# Sequence swaps in a minibinder against a Planococcaceae winged helix protein

The binder covered a largely helical surface of a winged helix DNA-binding protein from Planococcaceae. This surface ran along the target's long first helix, where nonpolar side chains lay among acidic ones, and extended to neighbouring helices, a short loop and the C-terminal end. The binder was a three-helix protein of 66 residues.

Target sequence: MDKRIKEAVDLFTDVMIYGTERVIKKVDHPLWNEYSPEQMQMLKFIYKEGTVTSSRLAVLQGVNKSAISNRLKKLLQDELVQIAESKDKRQKLLEITDEGEAKMRQSDAALTAYIEKLMLEQVEDEEIDQFLHIFRKLKDILIIDEV

Starting binder: SREELERALSSLNRSPAEFIRALRHGAPDLAEVRRRFRESQLRFFGVLIGLIRGEDPEEHVAELMQ

Predicted starting complex, target first:
Amino acid sequence: MDKRIKEAVDLFTDVMIYGTERVIKKVDHPLWNEYSPEQMQMLKFIYKEGTVTSSRLAVLQGVNKSAISNRLKKLLQDELVQIAESKDKRQKLLEITDEGEAKMRQSDAALTAYIEKLMLEQVEDEEIDQFLHIFRKLKDILIIDEV
Amino acid sequence: SREELERALSSLNRSPAEFIRALRHGAPDLAEVRRRFRESQLRFFGVLIGLIRGEDPEEHVAELMQ
């Protein structure tokens, strides 16, 4: 492996670990007392998929269907998620509601505002543009293997 | 393989939520949860590099975990 690629992976991994620790230490939102990190992550997956089965969510979150059912229960009860209209009742498709999207966006905004503040204090505009350019290339590489 | 990438991605998706939960509750196993988080990230990159280059993903994973 190229030593620069290994260093880049190690640095990215360290940034993710220490960045998560710093964000959780500094940012709090009332929604995180009501919903677990796994439930908030599930909401994002449902939003990104548009419609999704519970079996697909189990794959996405890396857990069994029992854990998915437990997470979904409160999201369905609180109407953050609903069962999509479908002609085939054997296939239950889950989708995010307007309230679910609003709560997802509130949670994301709290994290984004803190991250933006840190970046604007410490990182130059040109460095942000370079980071975006590199990450867009990485995204394109990752999508090459779809289907 | 595509199956290896999907397993690595599932593990990668689970680990941040576990880590955040441990941080919020001050869990006694925080060091272990942090270690699993790091390992899931390194494994994902090793599998990804192997898939992109047509090489053995476990060789790349082993090198990254050094």
């Amino acid at each position: 492996m190229d030593k620069r690629i290994k260093e880049a992976v190690d640095l990215f991994t360290d940034v993710m670990i220490y960045g998560t620790e710093r964000v959780i230490k500094k940012v709090d939102h009332p929604l995180w007392n009501e919903y677990s990190p796994e439930q908030m992550q599930m909401l994002k997956f449902i939003y990104k998929e548009g419609t999704v089965t519970s079996s697909r969510l189990a794959v996405l979150q890396g857990v069994n269907k029992s854990a998915i059912s437990n997470r979904l229960k409160k999201l369905l009860q609180d109407e953050l998620v609903q069962i999509a209209e479908s002609k085939d009742k054997r296939q239950k498709l889950l989708e995010i509601t307007d309230e679910g999207e609003a709560k997802m966006r509130q949670s994301d905004a709290a994290l984004t505002a803190y991250i933006e503040k840190l970046m604007l204090e410490q990182v130059e505009d040109e460095e942000i543009d370079q980071f975006l350019h590199i990450f867009r290339k990485l995204k394109d590489i990752l999508i090459i293997d779809e289907v | 393989s595509r199956e290896e990438l999907e397993r690595a991605l599932s593990s990668l998706n689970r680990s941040p939520a576990e880590f955040i939960r441990a941080l919020r509750h001050g869990a006694p196993d925080l060091a272990e949860v942090r270690r699993r988080f790091r390992e899931s990230q390194l494994r994902f990159f090793g599998v990804l590099i192997g898939l992109i280059r047509g090489e053995d993903p476990e060789e790349h994973v082993a090198e990254l975990m050094q």

All structures and outcomes here were computed, with each swap judged from a prediction of the complex and nothing measured.

## Trial 1: Q66D

Q66D left the modelled interaction essentially unchanged. Gln66, at the binder's C-terminus, had only grazed the target's Lys6. Aspartate offered an opposite charge to that lysine but formed no lasting contact, and the starting design remained the running best.

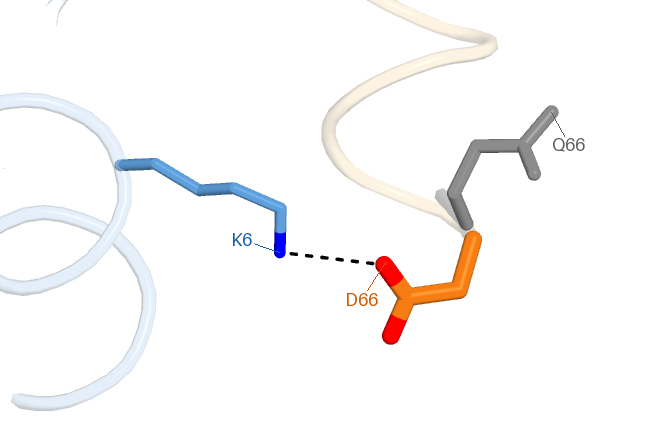
Q66D near the target's Lys6, with the old side chain in gray, the new one in orange and target residues in blue. Here and below, any dashes link polar atoms that lie close in one sampled model; the discussion ignores those that don't recur across predictions.

## Trial 2: Q41I

With Q41I, the modelled interaction got stronger. Gln41, in the binder's second helix, had rested against the target's Thr13 and Met16. Isoleucine kept both contacts and also reached the target's Phe12. A branched hydrocarbon probably suited this mostly nonpolar patch better than an amide, which needs hydrogen-bond partners when buried. The variant became the running best.

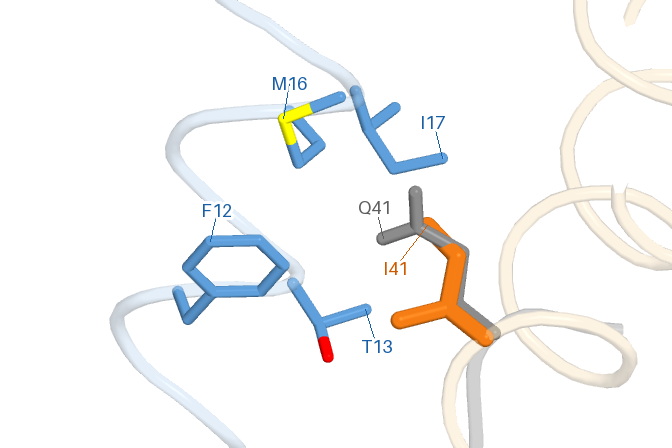
Q41I with the target's Phe12, Thr13, Met16 and Ile17.

## Trial 3: D29N

D29N made no appreciable difference to predicted binding. The swap removed a negative charge from a binder loop where neither side chain engaged the target. It was not kept.

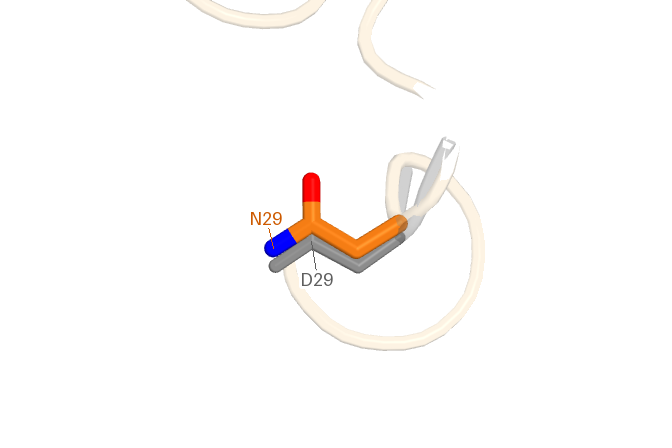
D29N, with no target residue near enough to draw.

## Trial 4: L23A, R38Y and L42R

Together, L23A, R38Y and L42R made the design far less likely to bind, by the model. In the binder's first helix, Leu23 had lain across the target's Thr20, Glu21 and Ile24, whereas alanine reached only Ile24. In the second helix, Tyr38 kept arginine's contact with the target's Thr13 but lost Ile17 and the salt bridge to Asp14. Arg42 gave up leucine's contact with Thr13 and paired with the target's Asp10, while coming close to the like-charged Lys6.

Elsewhere, the binder's Phe19 and Arg24 lost contacts, and its Glu6 gained a salt bridge to the target's Arg56. The new charge pairs apparently did not offset the lost packing, though no single swap could be blamed. All three were discarded.

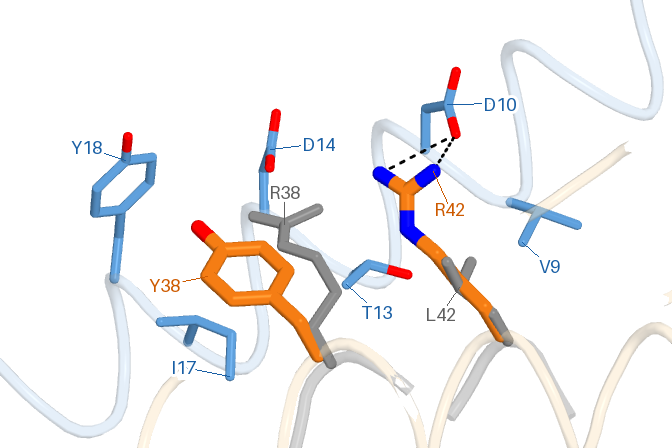
R38Y and L42R beside target residues including Asp10, Thr13, Asp14 and Ile17.

## Trial 5: R21L, F37Q and L64F

The modelled interaction became much weaker under R21L, F37Q and L64F, and the complex could no longer be placed reliably. Each of the binder's helices had been altered. Arg21 had touched the target's Pro37 and formed a salt bridge with Glu38, Phe37 had leaned on Ile17, and Leu64 had nestled among Met1, Lys6 and Val9. Lost charge, lost aromatic surface or added bulk could each have contributed. The running best stood.

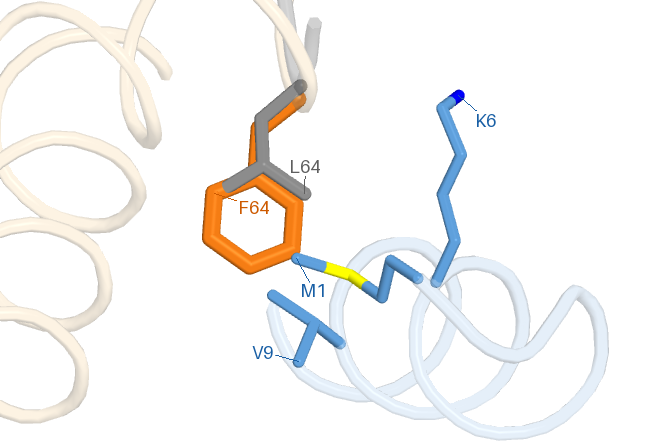
L64F with the target's Met1, Lys6 and Val9.

## Trial 6: L51E

L51E made the design more likely to bind, by the model. Neither leucine nor glutamate at this second-helix position held a consistent contact with the target, although the binder's Phe44 newly met the target's Leu142. Glutamate may have suited an exposed site better, but the contacts gave no direct explanation. The swap joined Q41I in the running best.

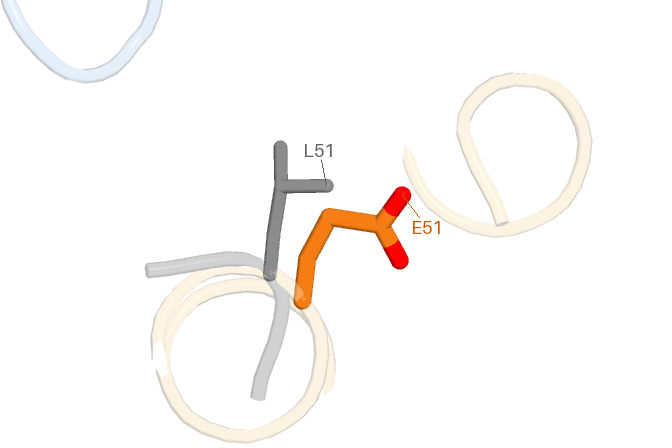
L51E, with no target residue within drawing range.

## Trial 7: R38H

R38H weakened the modelled interaction. Histidine preserved the contacts of the binder's Arg38 with the target's Thr13 and Ile17, but the salt bridge to Asp14 disappeared. Shorter and mostly uncharged, it probably could not replace arginine's pairing with the acid, a pairing that tyrosine had also lacked in trial 4. Arg38 stayed.

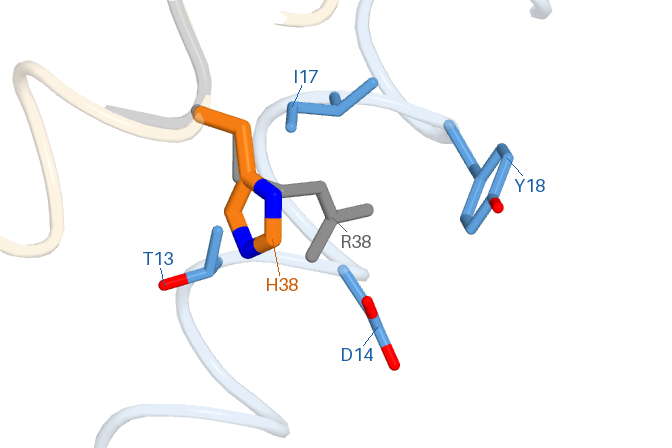
R38H with the target's Thr13, Asp14, Ile17 and Tyr18.

## Trial 8: E18Q, F37Y and H60A

After E18Q, F37Y and H60A, the design was about as likely to bind as before, by the model. Binder position 18 only brushed the target's Glu38 in either form. Tyr37 lay against the target's Ile17 as phenylalanine had, while Ala60 kept just a trace of histidine's contact with Met1. The retained ring and reduced third-helix contact seemed tolerable, although opposing effects might have cancelled. None of the swaps was carried forward.

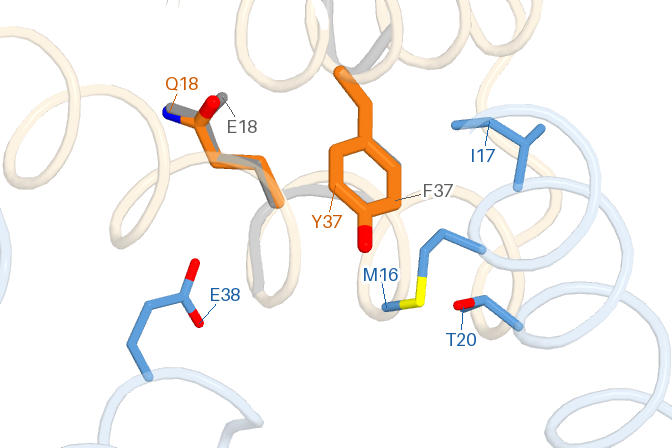
F37Y and E18Q with the target's Met16, Ile17, Thr20 and Glu38.

## Trial 9: F44E

F44E alone left the design far less likely to bind, by the model, with no dependable arrangement of the two chains. The binder's Phe44, in the second helix, had touched the target's Leu142. A carboxylate is a poor partner for leucine, and removing the ring may also have disturbed the binder's own packing. Phenylalanine was retained.

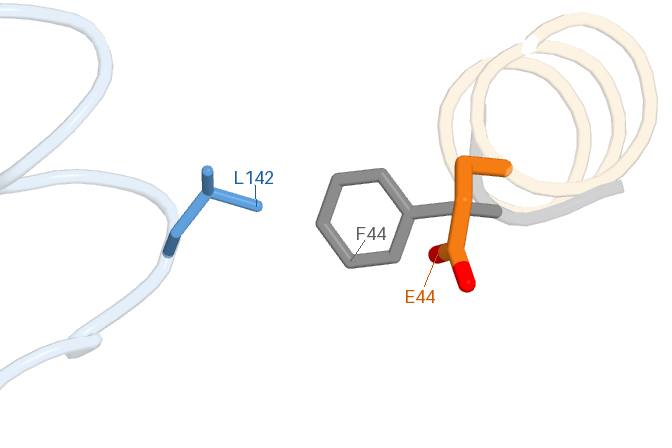
F44E near the target's Leu142, with the variant superimposed on the earlier design's pose.

## Trial 10: E39D

The modelled interaction held level with E39D. This swap shortened an acidic side chain in the binder's second helix, and neither version had a regular partner on the target. The running best kept Glu39.

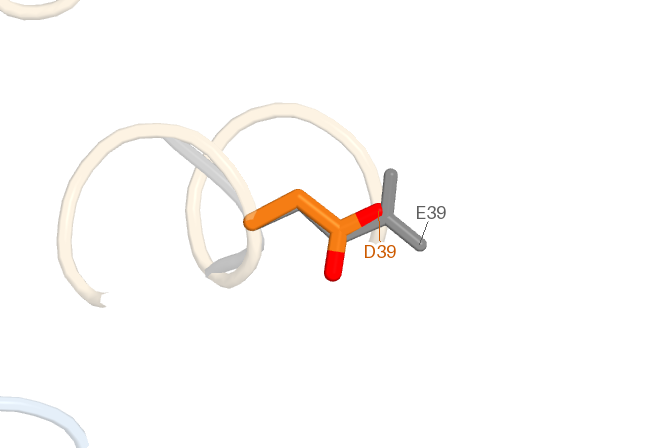
E39D, with no target residue close enough to appear.

## Trial 11: D29N

D29N, now tried on the design containing Glu51, again had little effect on predicted binding. The binder's loop residue still made no sustained contact with the target, and Asp29 remained.

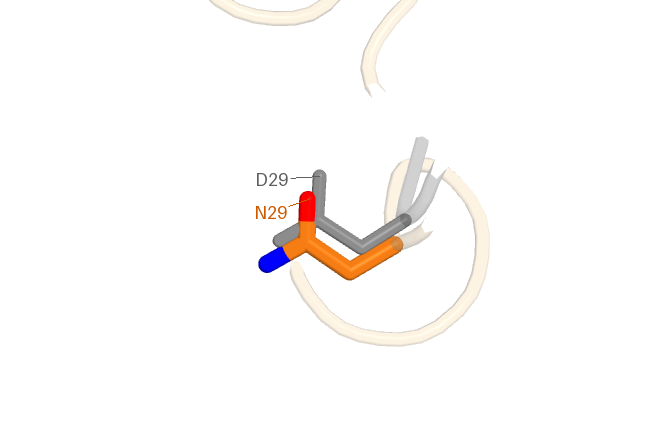
D29N, shown without target residues because none lay close enough.

## Trial 12: L23R

L23R made the modelled interaction much weaker. Like alanine in trial 4, arginine at binder position 23 touched the target's Ile24 but lost Thr20 and Glu21, and it formed no salt bridge with that glutamate. Both results suggested that the site favored leucine's compact nonpolar bulk. The salt bridge between the binder's Glu6 and the target's Arg56 reappeared without making up the loss, and the swap was rejected.

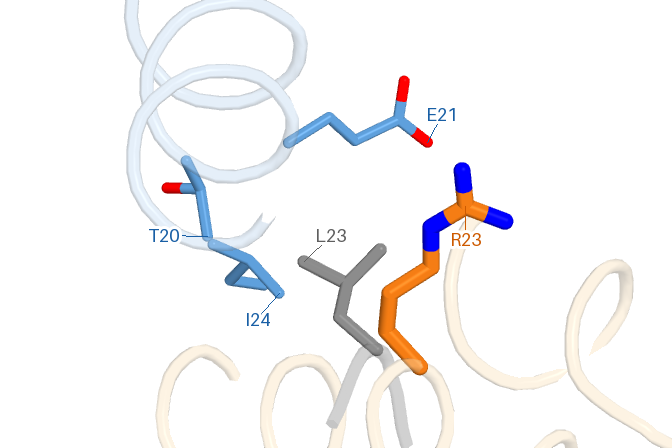
L23R with the target's Thr20, Glu21 and Ile24.

## Trial 13: Q66H

Q66H left the modelled interaction much as it was. Histidine skimmed the target's Lys6 just as glutamine had. Taken with trial 1, this suggested that the binder's terminal side chain contributed little, and Gln66 stayed.

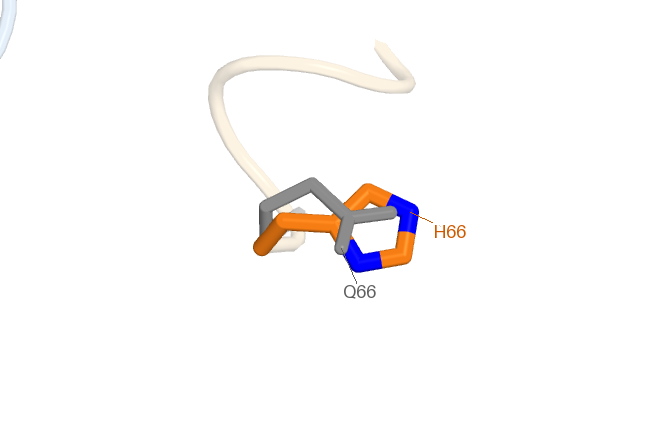
Q66H, with no target residue near enough to be shown.

## Trial 14: S10G, S15A and P16F

The combination of S10G, S15A and P16F strengthened the modelled interaction. All three lay in the binder's first helix. Ser10 had hydrogen-bonded to the backbone of the target's Val59 and Gly62, whereas glycine only lightly touched that stretch. Position 15 stayed clear of the target. Phe16 reached the target's Thr20, which proline had not.

The added ring, or better helix formation with alanine and without proline, may have helped, but the swaps were not tested separately. The binder's Glu6 also paired with the target's Arg56, while its Phe44 lost contact with Leu142, so that contact alone seemed unlikely to explain trial 9. All three swaps entered the running best.

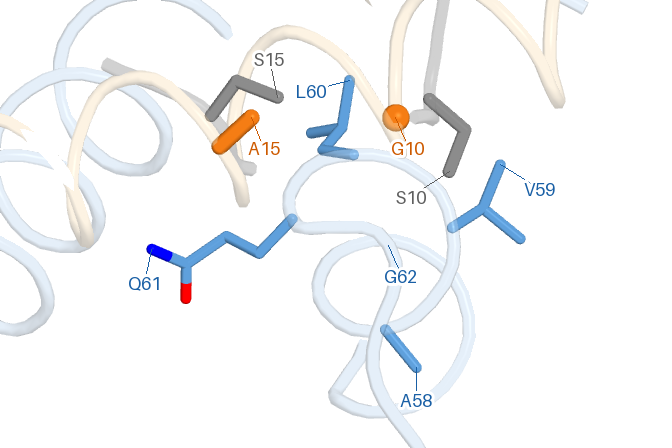
S10G and S15A near the target's Ala58, Val59, Leu60, Gln61 and Gly62.

## Trial 15: R2K, N13D and R53F

By the model, R2K, N13D and R53F made binding far less likely. The binder's Asn13, in the first helix, had hydrogen-bonded through its backbone to the target's Gln41, bonded to the backbone of Leu60 and rested on Phe45. Aspartate kept Phe45 but exchanged those bonds for one to Gln61. The binder's Arg14 and Ile20 also lost contacts with the target's Val63 and Ile24, respectively.

Binder position 2 only skirted the target's tail before and after, and position 53 stayed out of contact. Aspartate normally cannot donate a side-chain hydrogen bond as asparagine does, making N13D a plausible but unproven cause. The set was dropped.

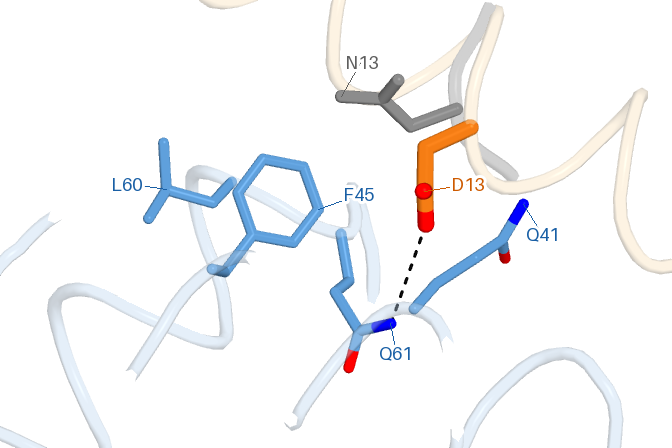
N13D with the target's Gln41, Phe45, Leu60 and Gln61.

## Trial 16: R24N, I41Y and E63D

A much weaker modelled interaction followed R24N, I41Y and E63D. The binder's Arg24 had stretched over the target's Ile24 and Trp32, while the shorter asparagine made only glancing contact with Ile24 and Pro37. Tyr41 kept the target's Phe12 and Thr13 and added Met16, but the binder's nearby Arg38 lost Thr13, possibly through crowding. Asp63 still touched the target's Met1, trading the hydrogen bond to it for a backbone bond with Lys6. The individual effects could not be separated, and the running best was unchanged.

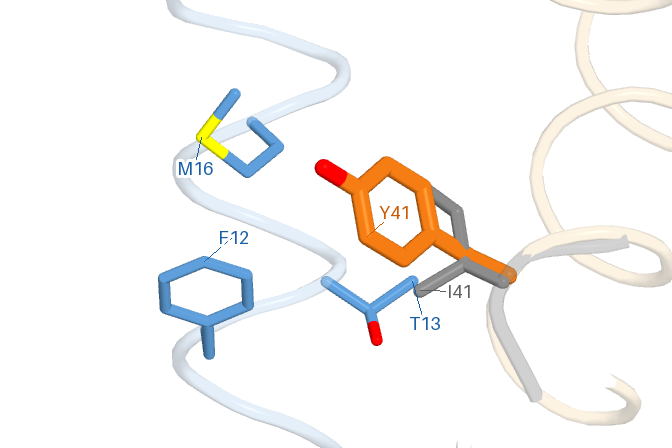
I41Y with the target's Phe12, Thr13 and Met16.

## The resulting design

The best design overall carried S10G, S15A, P16F, Q41I and L51E. It was far more likely to bind than the starting design, by the model, and its interface was predicted with confidence.

Final binder: SREELERALGSLNRAFAEFIRALRHGAPDLAEVRRRFRESILRFFGVLIGEIRGEDPEEHVAELMQ

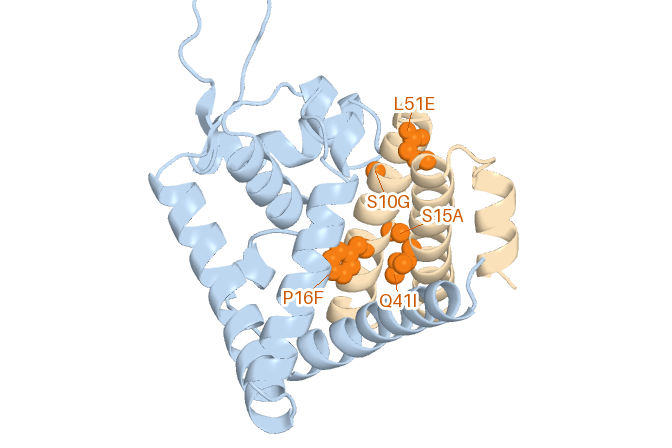
The final complex, with the target in pale blue, the binder in pale orange and side chains that differ from the start as orange spheres.

## What this target wants from a binder

The predictions favored nonpolar coverage of the target's first helix, with charged partners for its acids. Single swaps gave the clearest support for binder Ile41 against the target's Phe12 and Thr13, Leu23 across Thr20, Glu21 and Ile24, and Arg38 paired with Asp14. They also favored phenylalanine over glutamate at binder position 44 and glutamate over leucine at 51, for less evident reasons.

Grouped swaps gave more tentative support for the binder's hydrogen-bonding Asn13, long arginines at 21 and 24, aromatic rings at 16 and 37, and leucines at 42 and 64. The binder's Phe19, Ile20, Arg34 and Phe45 also lined the interface but were never varied.

The predictions argued against putting charge at binder positions 23 or 44 and against giving up the Arg38 salt bridge. Gaining a salt bridge elsewhere did not rescue designs that had lost packing, and the swaps tried at binder positions 29, 39 and 66 made little difference.